Target, large ribosomal subunit protein bL9: MQVILLDKVVHLGNIGDQVNVKSGFARNFLIPQGKAVMATKANIEYFEARRAELEAKAAEVLAAAQARAAKLAELGSVTIASKAGDEGRLFGSITTRDVADAVTAAGVEVAKSEVRLSTGPIRTLGDHEVKFQLHGEVFATINVIVVAE

Starting antibody Fv, with each chain numbered sequentially: VH: EVQLQESGPSLVKPSQTLSLTCSVTGDSITKYLWSWIRKFPGNKLEYMGYIDSEGETYYHPSLKSRISITRDTSKNQYYLQLNSVTTEDTATYYCASELLDVWGAGTTVTVSS VL: DIVLTQSPATLSVTPGDSVSLSCRASQSVKVILHWYQQKSHESPRLLIKYADILESGIPSRFSGSGSGTDFTLSINSVETEDFGMYFCQQSMYLPFTFGGGTKLEIK

Structure prediction before any mutation:
């Protein structure tokens, strides 16, 4: 199935590219998420006429993500207080939402969907390296310092 | 200039199969997409599905168990087959080009005993 | 499925009036929304493609605007041949869907 990309898709192509993909991937992932449209004759003509506009928009989105990554790097760390037992295990956990809220409160706007907790919620005191995906190609890492209340 | 013309029966009995032909002139059906749309009494339009340049099909999920769209490239025709019809399939059936920019004249099909 | 909600359902006007027809999508279709006219006993006729591009042969009194979820078809100085049904249609997501229509009728 031929599609036109409306966004950068890792390992597939850039905005405005016409690519051939499996029909199930297009119909169940790319199109429903607004990342592509069918490469109909009309869509090819329309989006080719708009290529410069699409490229400018994609560059703007990338630049905004890079700016947020630089701010996260400058921030370096955030501190979250939580109740813990004698052995340093939390009574609860710190989720992607909790991390996003703490980072946003510290002055860098991030969504919970941009937070990557590869081993699941944080359940112990101490330093935790947390990765953010701000764009398909833009990543940042901060130190989340969990302290006892 | 692209022209489309539907042909087939105007009356079909419940539980039978509705079969329509779209004859295309002015361009090859091996290019792009060719669609079937129907309009119910009360002016509701439903996109039924397409056949693409490679002969691959897409069907509206509500019809997927009953619909088949096929083509004959040597005749420049594509076809609609809708199985197990009921009175709720009474509609005007249109074939249309890719962007739905060129439509056939439409053919009214009544499903009745 | 993307639901397209057209309003008003009926619009009664005098020839010479200027009117606007609304189409609202249940989620963003970006600009991949098209407008059709259908008169009694005729096939639908494409008026506007991609929200604001006038189809060849359509009078310039027709125009379209909008993006995302909110779209408008405008007719400057309605003529007697303009009375009929108007449908919006999106082709961003499968299945393609149509709005319920707006009937433009003489007052």

All structures here are modelled, and the effects on binding are predicted from them, not measured.

## Design 1

Problem: Heavy Tyr32 rests against target Lys41, and light Tyr93 against target Ile31 and Pro32. What do heavy Y32I and light Y93F do?

Solution: The design outperforms the start in silico and becomes the template. Heavy Ile32 still meets Lys41, and light Phe93 adds target Gly34, although light Met92 loses target Leu6 and Val37. Neither tyrosine hydroxyl appears necessary.

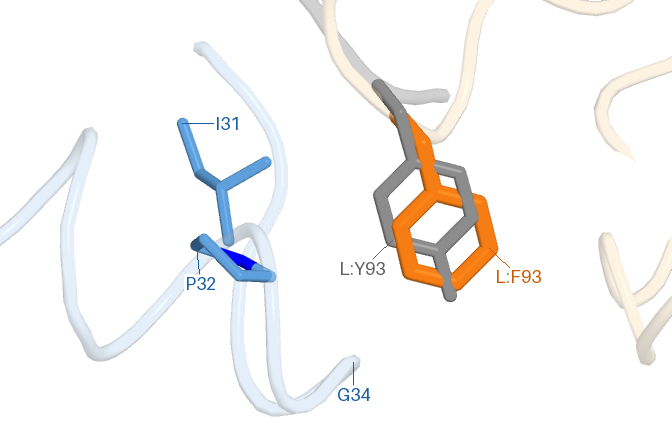
Light Y93F, with the old side chain gray, the new one orange, and target Ile31, Pro32 and Gly34 blue. In every panel, a dashed line is a polar contact in that particular model; some don't hold up in repeat predictions, and the text doesn't count them.

## Design 2

Problem: Heavy Ile32 contacts target Lys41, heavy Leu33 grazes target Met38 and Thr40, and heavy Tyr58 lies against target Arg27. How do heavy I32L, L33F and Y58N fare?

Solution: They are computed to be unfavorable. Leu32 keeps its contact and Phe33 packs more closely, but Asn58 scarcely reaches Arg27, which also loses its hydrogen bond to the heavy Thr57 backbone. These losses may outweigh the added packing.

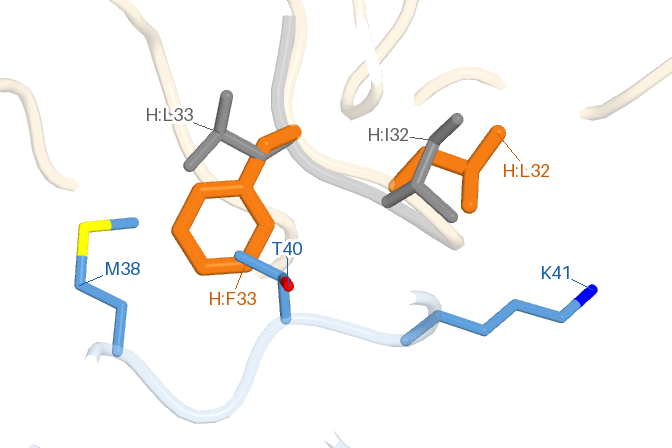
Heavy L33F and I32L beside target Met38, Thr40 and Lys41.

## Design 3

Problem: Light Lys30 touches target Leu6, and light Ile32 touches target Val37 and Phe47. What follows from light K30R and I32F?

Solution: By the model, binding is more likely, and both replacements join the template. Arg30 retains Leu6, hydrogen-bonds to the target backbone at Leu6 and Gly34, and forms a salt bridge with target Asp7. Phe32 spans Leu6, Val37 and Phe47, while light Met92 regains Leu6. Arginine's multiple donors and the ring's broader nonpolar surface may both help.

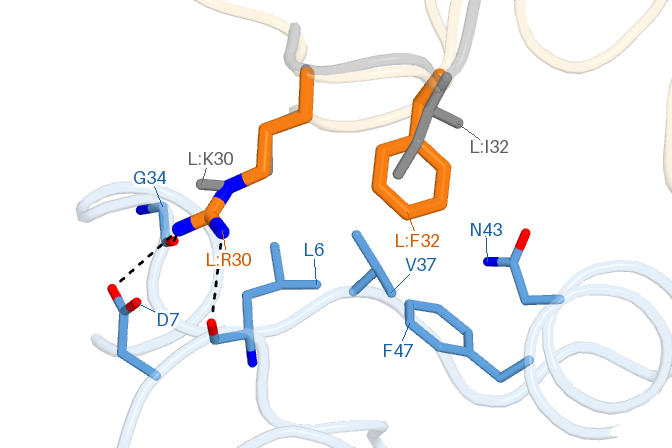
Light I32F and K30R beside target Leu6, Asp7, Gly34, Val37 and Phe47.

## Design 4

Problem: Heavy Ile32 meets target Lys41, while heavy Leu33 skims target Met38 and Thr40. What happens with heavy I32L and L33P?

Solution: The pair greatly underperforms in silico. Leu32 keeps Lys41 and Pro33 sits against Met38, but light Phe93 loses target Ile31. These small shifts hardly explain the drop; proline may distort the loop.

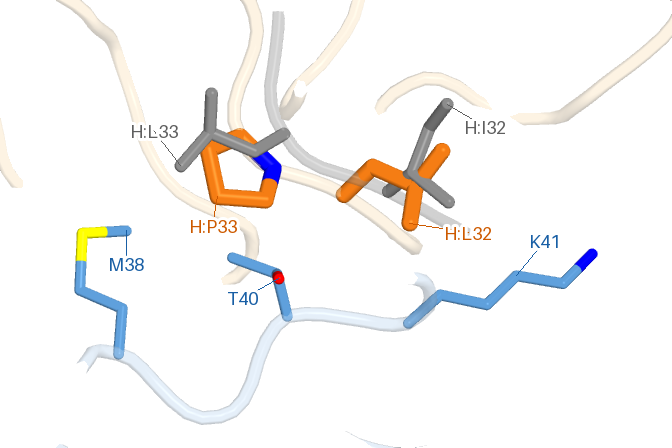
Heavy L33P and I32L beside target Met38, Thr40 and Lys41.

## Design 5

Problem: Light Arg30 bonds to target Leu6, Asp7 and Gly34. Light Tyr50 hydrogen-bonds to target Ala42 and Asn43 and leans on target Tyr46, while light Leu94 contacts target Met38. What about light R30I, Y50I and L94D?

Solution: They are computed to be strongly unfavorable, and no reliable pose emerges. Isoleucine side chains cannot hydrogen-bond, and aspartate brings charge to a nonpolar contact, so any of the three could contribute.

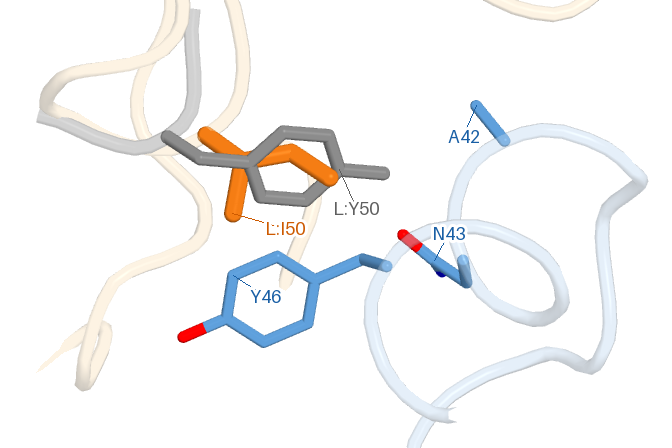
Light Y50I beside target Ala42, Asn43 and Tyr46.

## Design 6

Problem: Light Arg30 engages target Leu6, Asp7 and Gly34, and light Ile53 touches target Tyr46. What do light R30G and I53S change?

Solution: The design is less likely to bind, by the model. Neither new residue holds a lasting contact, and light Phe93 loses target Ile31. Both replacements are probably too short to reach the target.

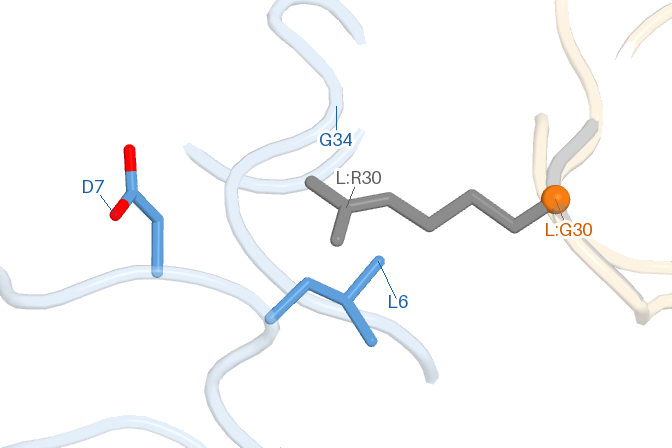
Light R30G beside target Leu6, Asp7 and Gly34.

## Design 7

Problem: Heavy Ile29 and Asp101 lack consistent target contacts, while light Phe96 lies against target Met38. How do heavy I29V, heavy D101S and light F96Y fare?

Solution: Together they outperform the template in silico and are carried forward. Tyr96 keeps Met38, Val29 and Ser101 gain no partners, and light Phe93 loses target Ile31. The contacts do not explain the gain, and no single replacement can take the credit.

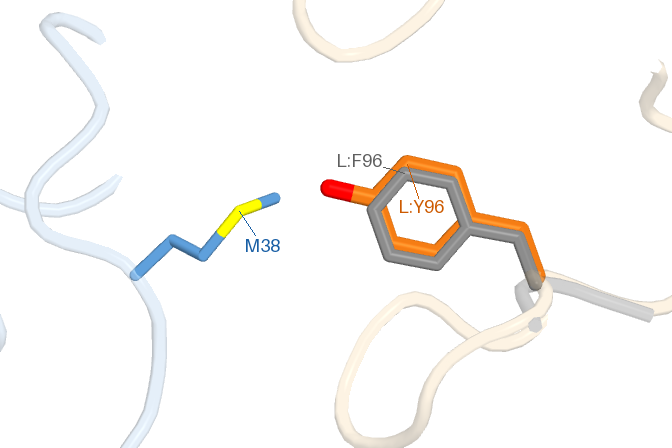
Light F96Y beside target Met38.

## Design 8

Problem: Heavy Lys31 has no regular target partner, and heavy Tyr58 now only brushes target Arg27. What comes of heavy K31S and Y58F?

Solution: The pair is computed to be about neutral, so the template stays. Neither Ser31 nor Phe58 holds the target, but there was probably little to lose.

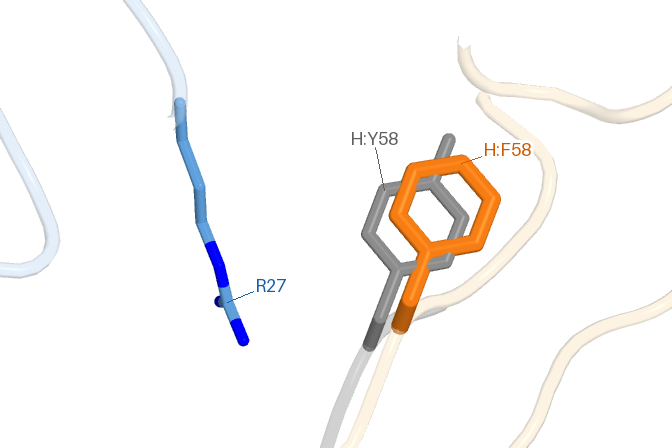
Heavy Y58F beside target Arg27.

## Design 9

Problem: Heavy Tyr58 grazes target Arg27, and heavy Leu100 has no persistent target contact. What if heavy Y58F accompanies heavy L100M?

Solution: The design roughly matches the template in silico and is not adopted. Phe58 and Met100 behave like their predecessors. Light Phe93 regains target Ile31, perhaps offsetting two losses: heavy Tyr50's hydrogen bond to Arg27 and heavy Leu99's contact with target Ala42.

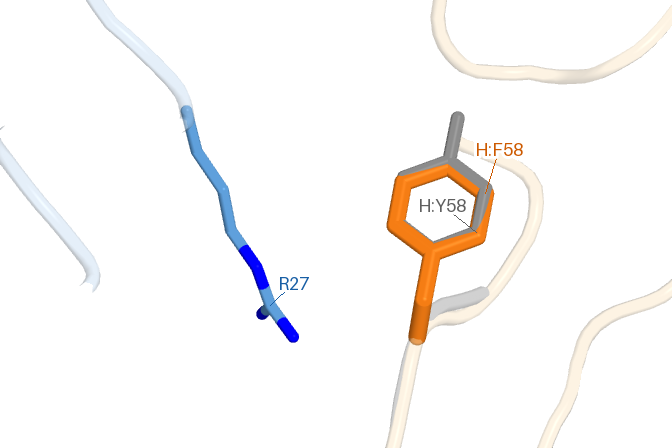
Heavy Y58F beside target Arg27.

## Design 10

Problem: Light Val31 and Tyr50 both touch target Tyr46, and Tyr50 hydrogen-bonds to target Ala42 and Asn43. What do light V31S and Y50N do?

Solution: Binding becomes far less likely, by the model. Ser31 scarcely reaches Tyr46, while Asn50 keeps that contact but none of the hydrogen bonds. Although polar, asparagine probably lacks the reach to stand in for tyrosine's hydroxyl.

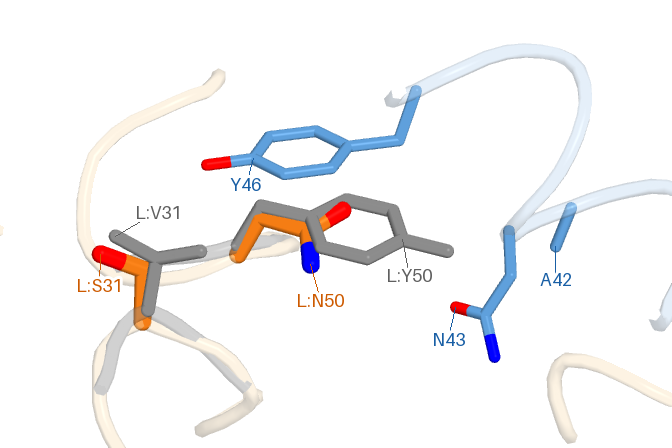
Light Y50N and V31S beside target Ala42, Asn43 and Tyr46.

## Design 11

Problem: Heavy Leu33 skims target Met38 and Thr40, heavy Glu56 has no stable target partner in the template, and heavy Tyr58 brushes target Arg27. How do heavy L33P, E56S and Y58M fare?

Solution: They underperform in silico. Pro33 only grazes Thr40, and Ser56 and Met58 make no lasting contact. Heavy Glu98 gains a hydrogen bond to Thr40, but heavy Tyr50 loses its bond to Arg27 and light Tyr96 leaves Met38. The cost may therefore be indirect.

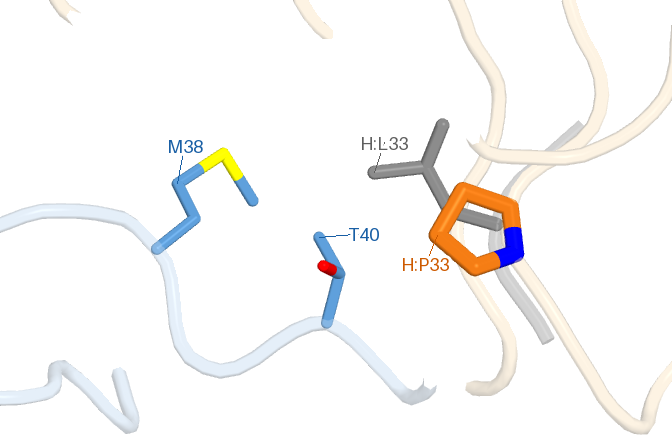
Heavy L33P beside target Met38 and Thr40.

## Design 12

Problem: Heavy Glu98 lies against target Thr40 and Lys41 and hydrogen-bonds to the target backbone at Lys41 and Ala42. Light Arg30 holds target Leu6, Asp7 and Gly34, and light Leu94 meets target Met38. What about heavy E98R with light R30Q and L94Y?

Solution: The set is computed to be highly unfavorable, with no dependable pose. Arginine cannot accept hydrogen bonds as glutamate does, glutamine cannot form a salt bridge, and tyrosine may crowd Met38. Each is a possible cause.

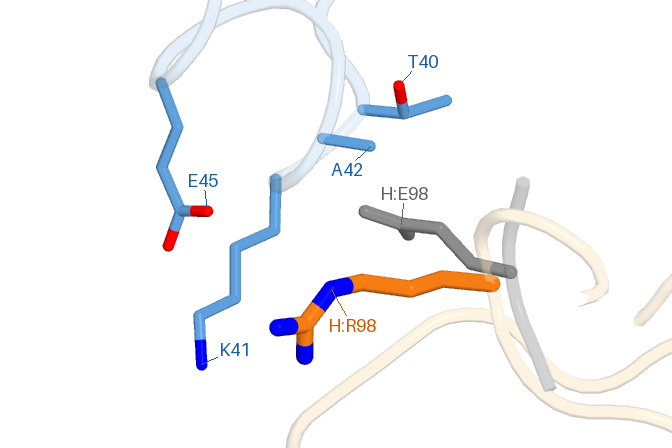
Heavy E98R, laid onto the template's pose, beside target Thr40, Lys41, Ala42 and Glu45.

## Design 13

Problem: Heavy Ile32 contacts target Lys41, and light Phe32 covers target Leu6, Val37 and Phe47. What follows from heavy I32F and light F32M?

Solution: In silico, the design underperforms by a wide margin. Heavy Phe32 keeps Lys41, but light Met32 retains only Phe47. A slender, flexible side chain probably covers this patch less well than a ring, though the heavy replacement may also matter.

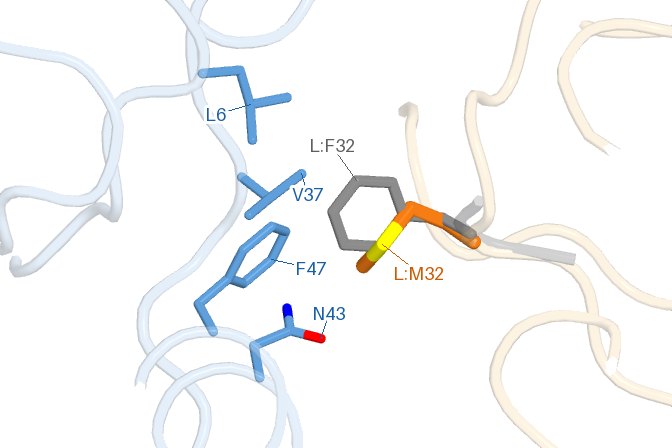
Light F32M beside target Leu6, Val37, Asn43 and Phe47.

## Design 14

Problem: Heavy Glu98 and light Tyr50 together hydrogen-bond to the target backbone from Lys41 to Asn43. What happens with heavy E98Q and light Y50D?

Solution: The model finds binding much less likely and cannot place the antibody with confidence. Glutamine lacks a charge that probably suits the start of this target helix, and aspartate lacks tyrosine's ring and reach.

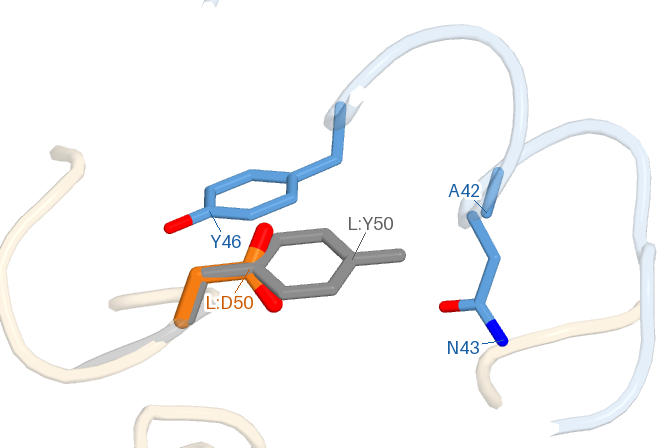
Light Y50D, laid onto the template's pose, beside target Ala42, Asn43 and Tyr46.

## Design 15

Problem: Light Arg30 bonds to target Leu6, Asp7 and Gly34, light Val31 touches target Tyr46, and light Met92 now meets target Leu6, Gly34 and Val37. How do light R30H, V31K and M92L fare?

Solution: They are computed to be unfavorable. His30 keeps only the packing against Leu6, Lys31 just brushes Tyr46, and Leu92 loses Gly34. The missing arginine bonds and reduced packing plausibly both contribute.

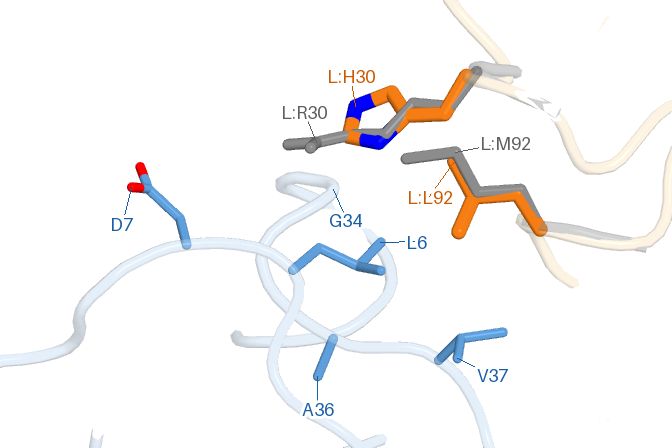
Light M92L and R30H beside target Leu6, Asp7, Gly34 and Val37.

## What the predictions favor

Design 7 is the overall best: VH: EVQLQESGPSLVKPSQTLSLTCSVTGDSVTKILWSWIRKFPGNKLEYMGYIDSEGETYYHPSLKSRISITRDTSKNQYYLQLNSVTTEDTATYYCASELLSVWGAGTTVTVSS VL: DIVLTQSPATLSVTPGDSVSLSCRASQSVRVFLHWYQQKSHESPRLLIKYADILESGIPSRFSGSGSGTDFTLSINSVETEDFGMYFCQQSMFLPYTFGGGTKLEIK

It carries heavy I29V, Y32I and D101S with light K30R, I32F, Y93F and F96Y. It far outperforms the start in silico, with moderate confidence in its modelled interface.

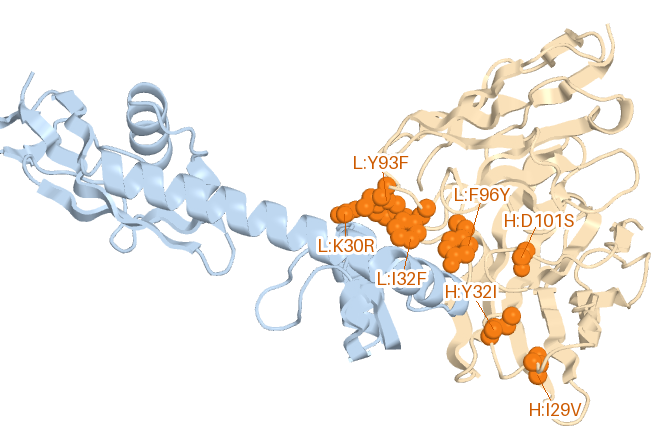
The final complex, with the target pale blue, the binder pale orange and side chains that differ from the start as orange spheres.

Because the replacements come in groups, preferences at single positions are inferences. The predictions favor arginine at light 30 for target Asp7 and the nearby backbone, and phenylalanine at light 32 for the nonpolar patch of target Leu6, Val37 and Phe47. They also favor glutamate at heavy 98 and tyrosine at light 50, both hydrogen-bonding to the target helix that begins at Lys41.

Around these anchors, the model prefers nonpolar packing from light 31 and 53 on target Tyr46, and from light 94 and 96 on target Met38. Heavy 31 and 100 appear more tolerant. The predictions argue against proline at heavy 33, shorter side chains at light 30 or 50, and removing the ring at light 32 or the negative charge at heavy 98.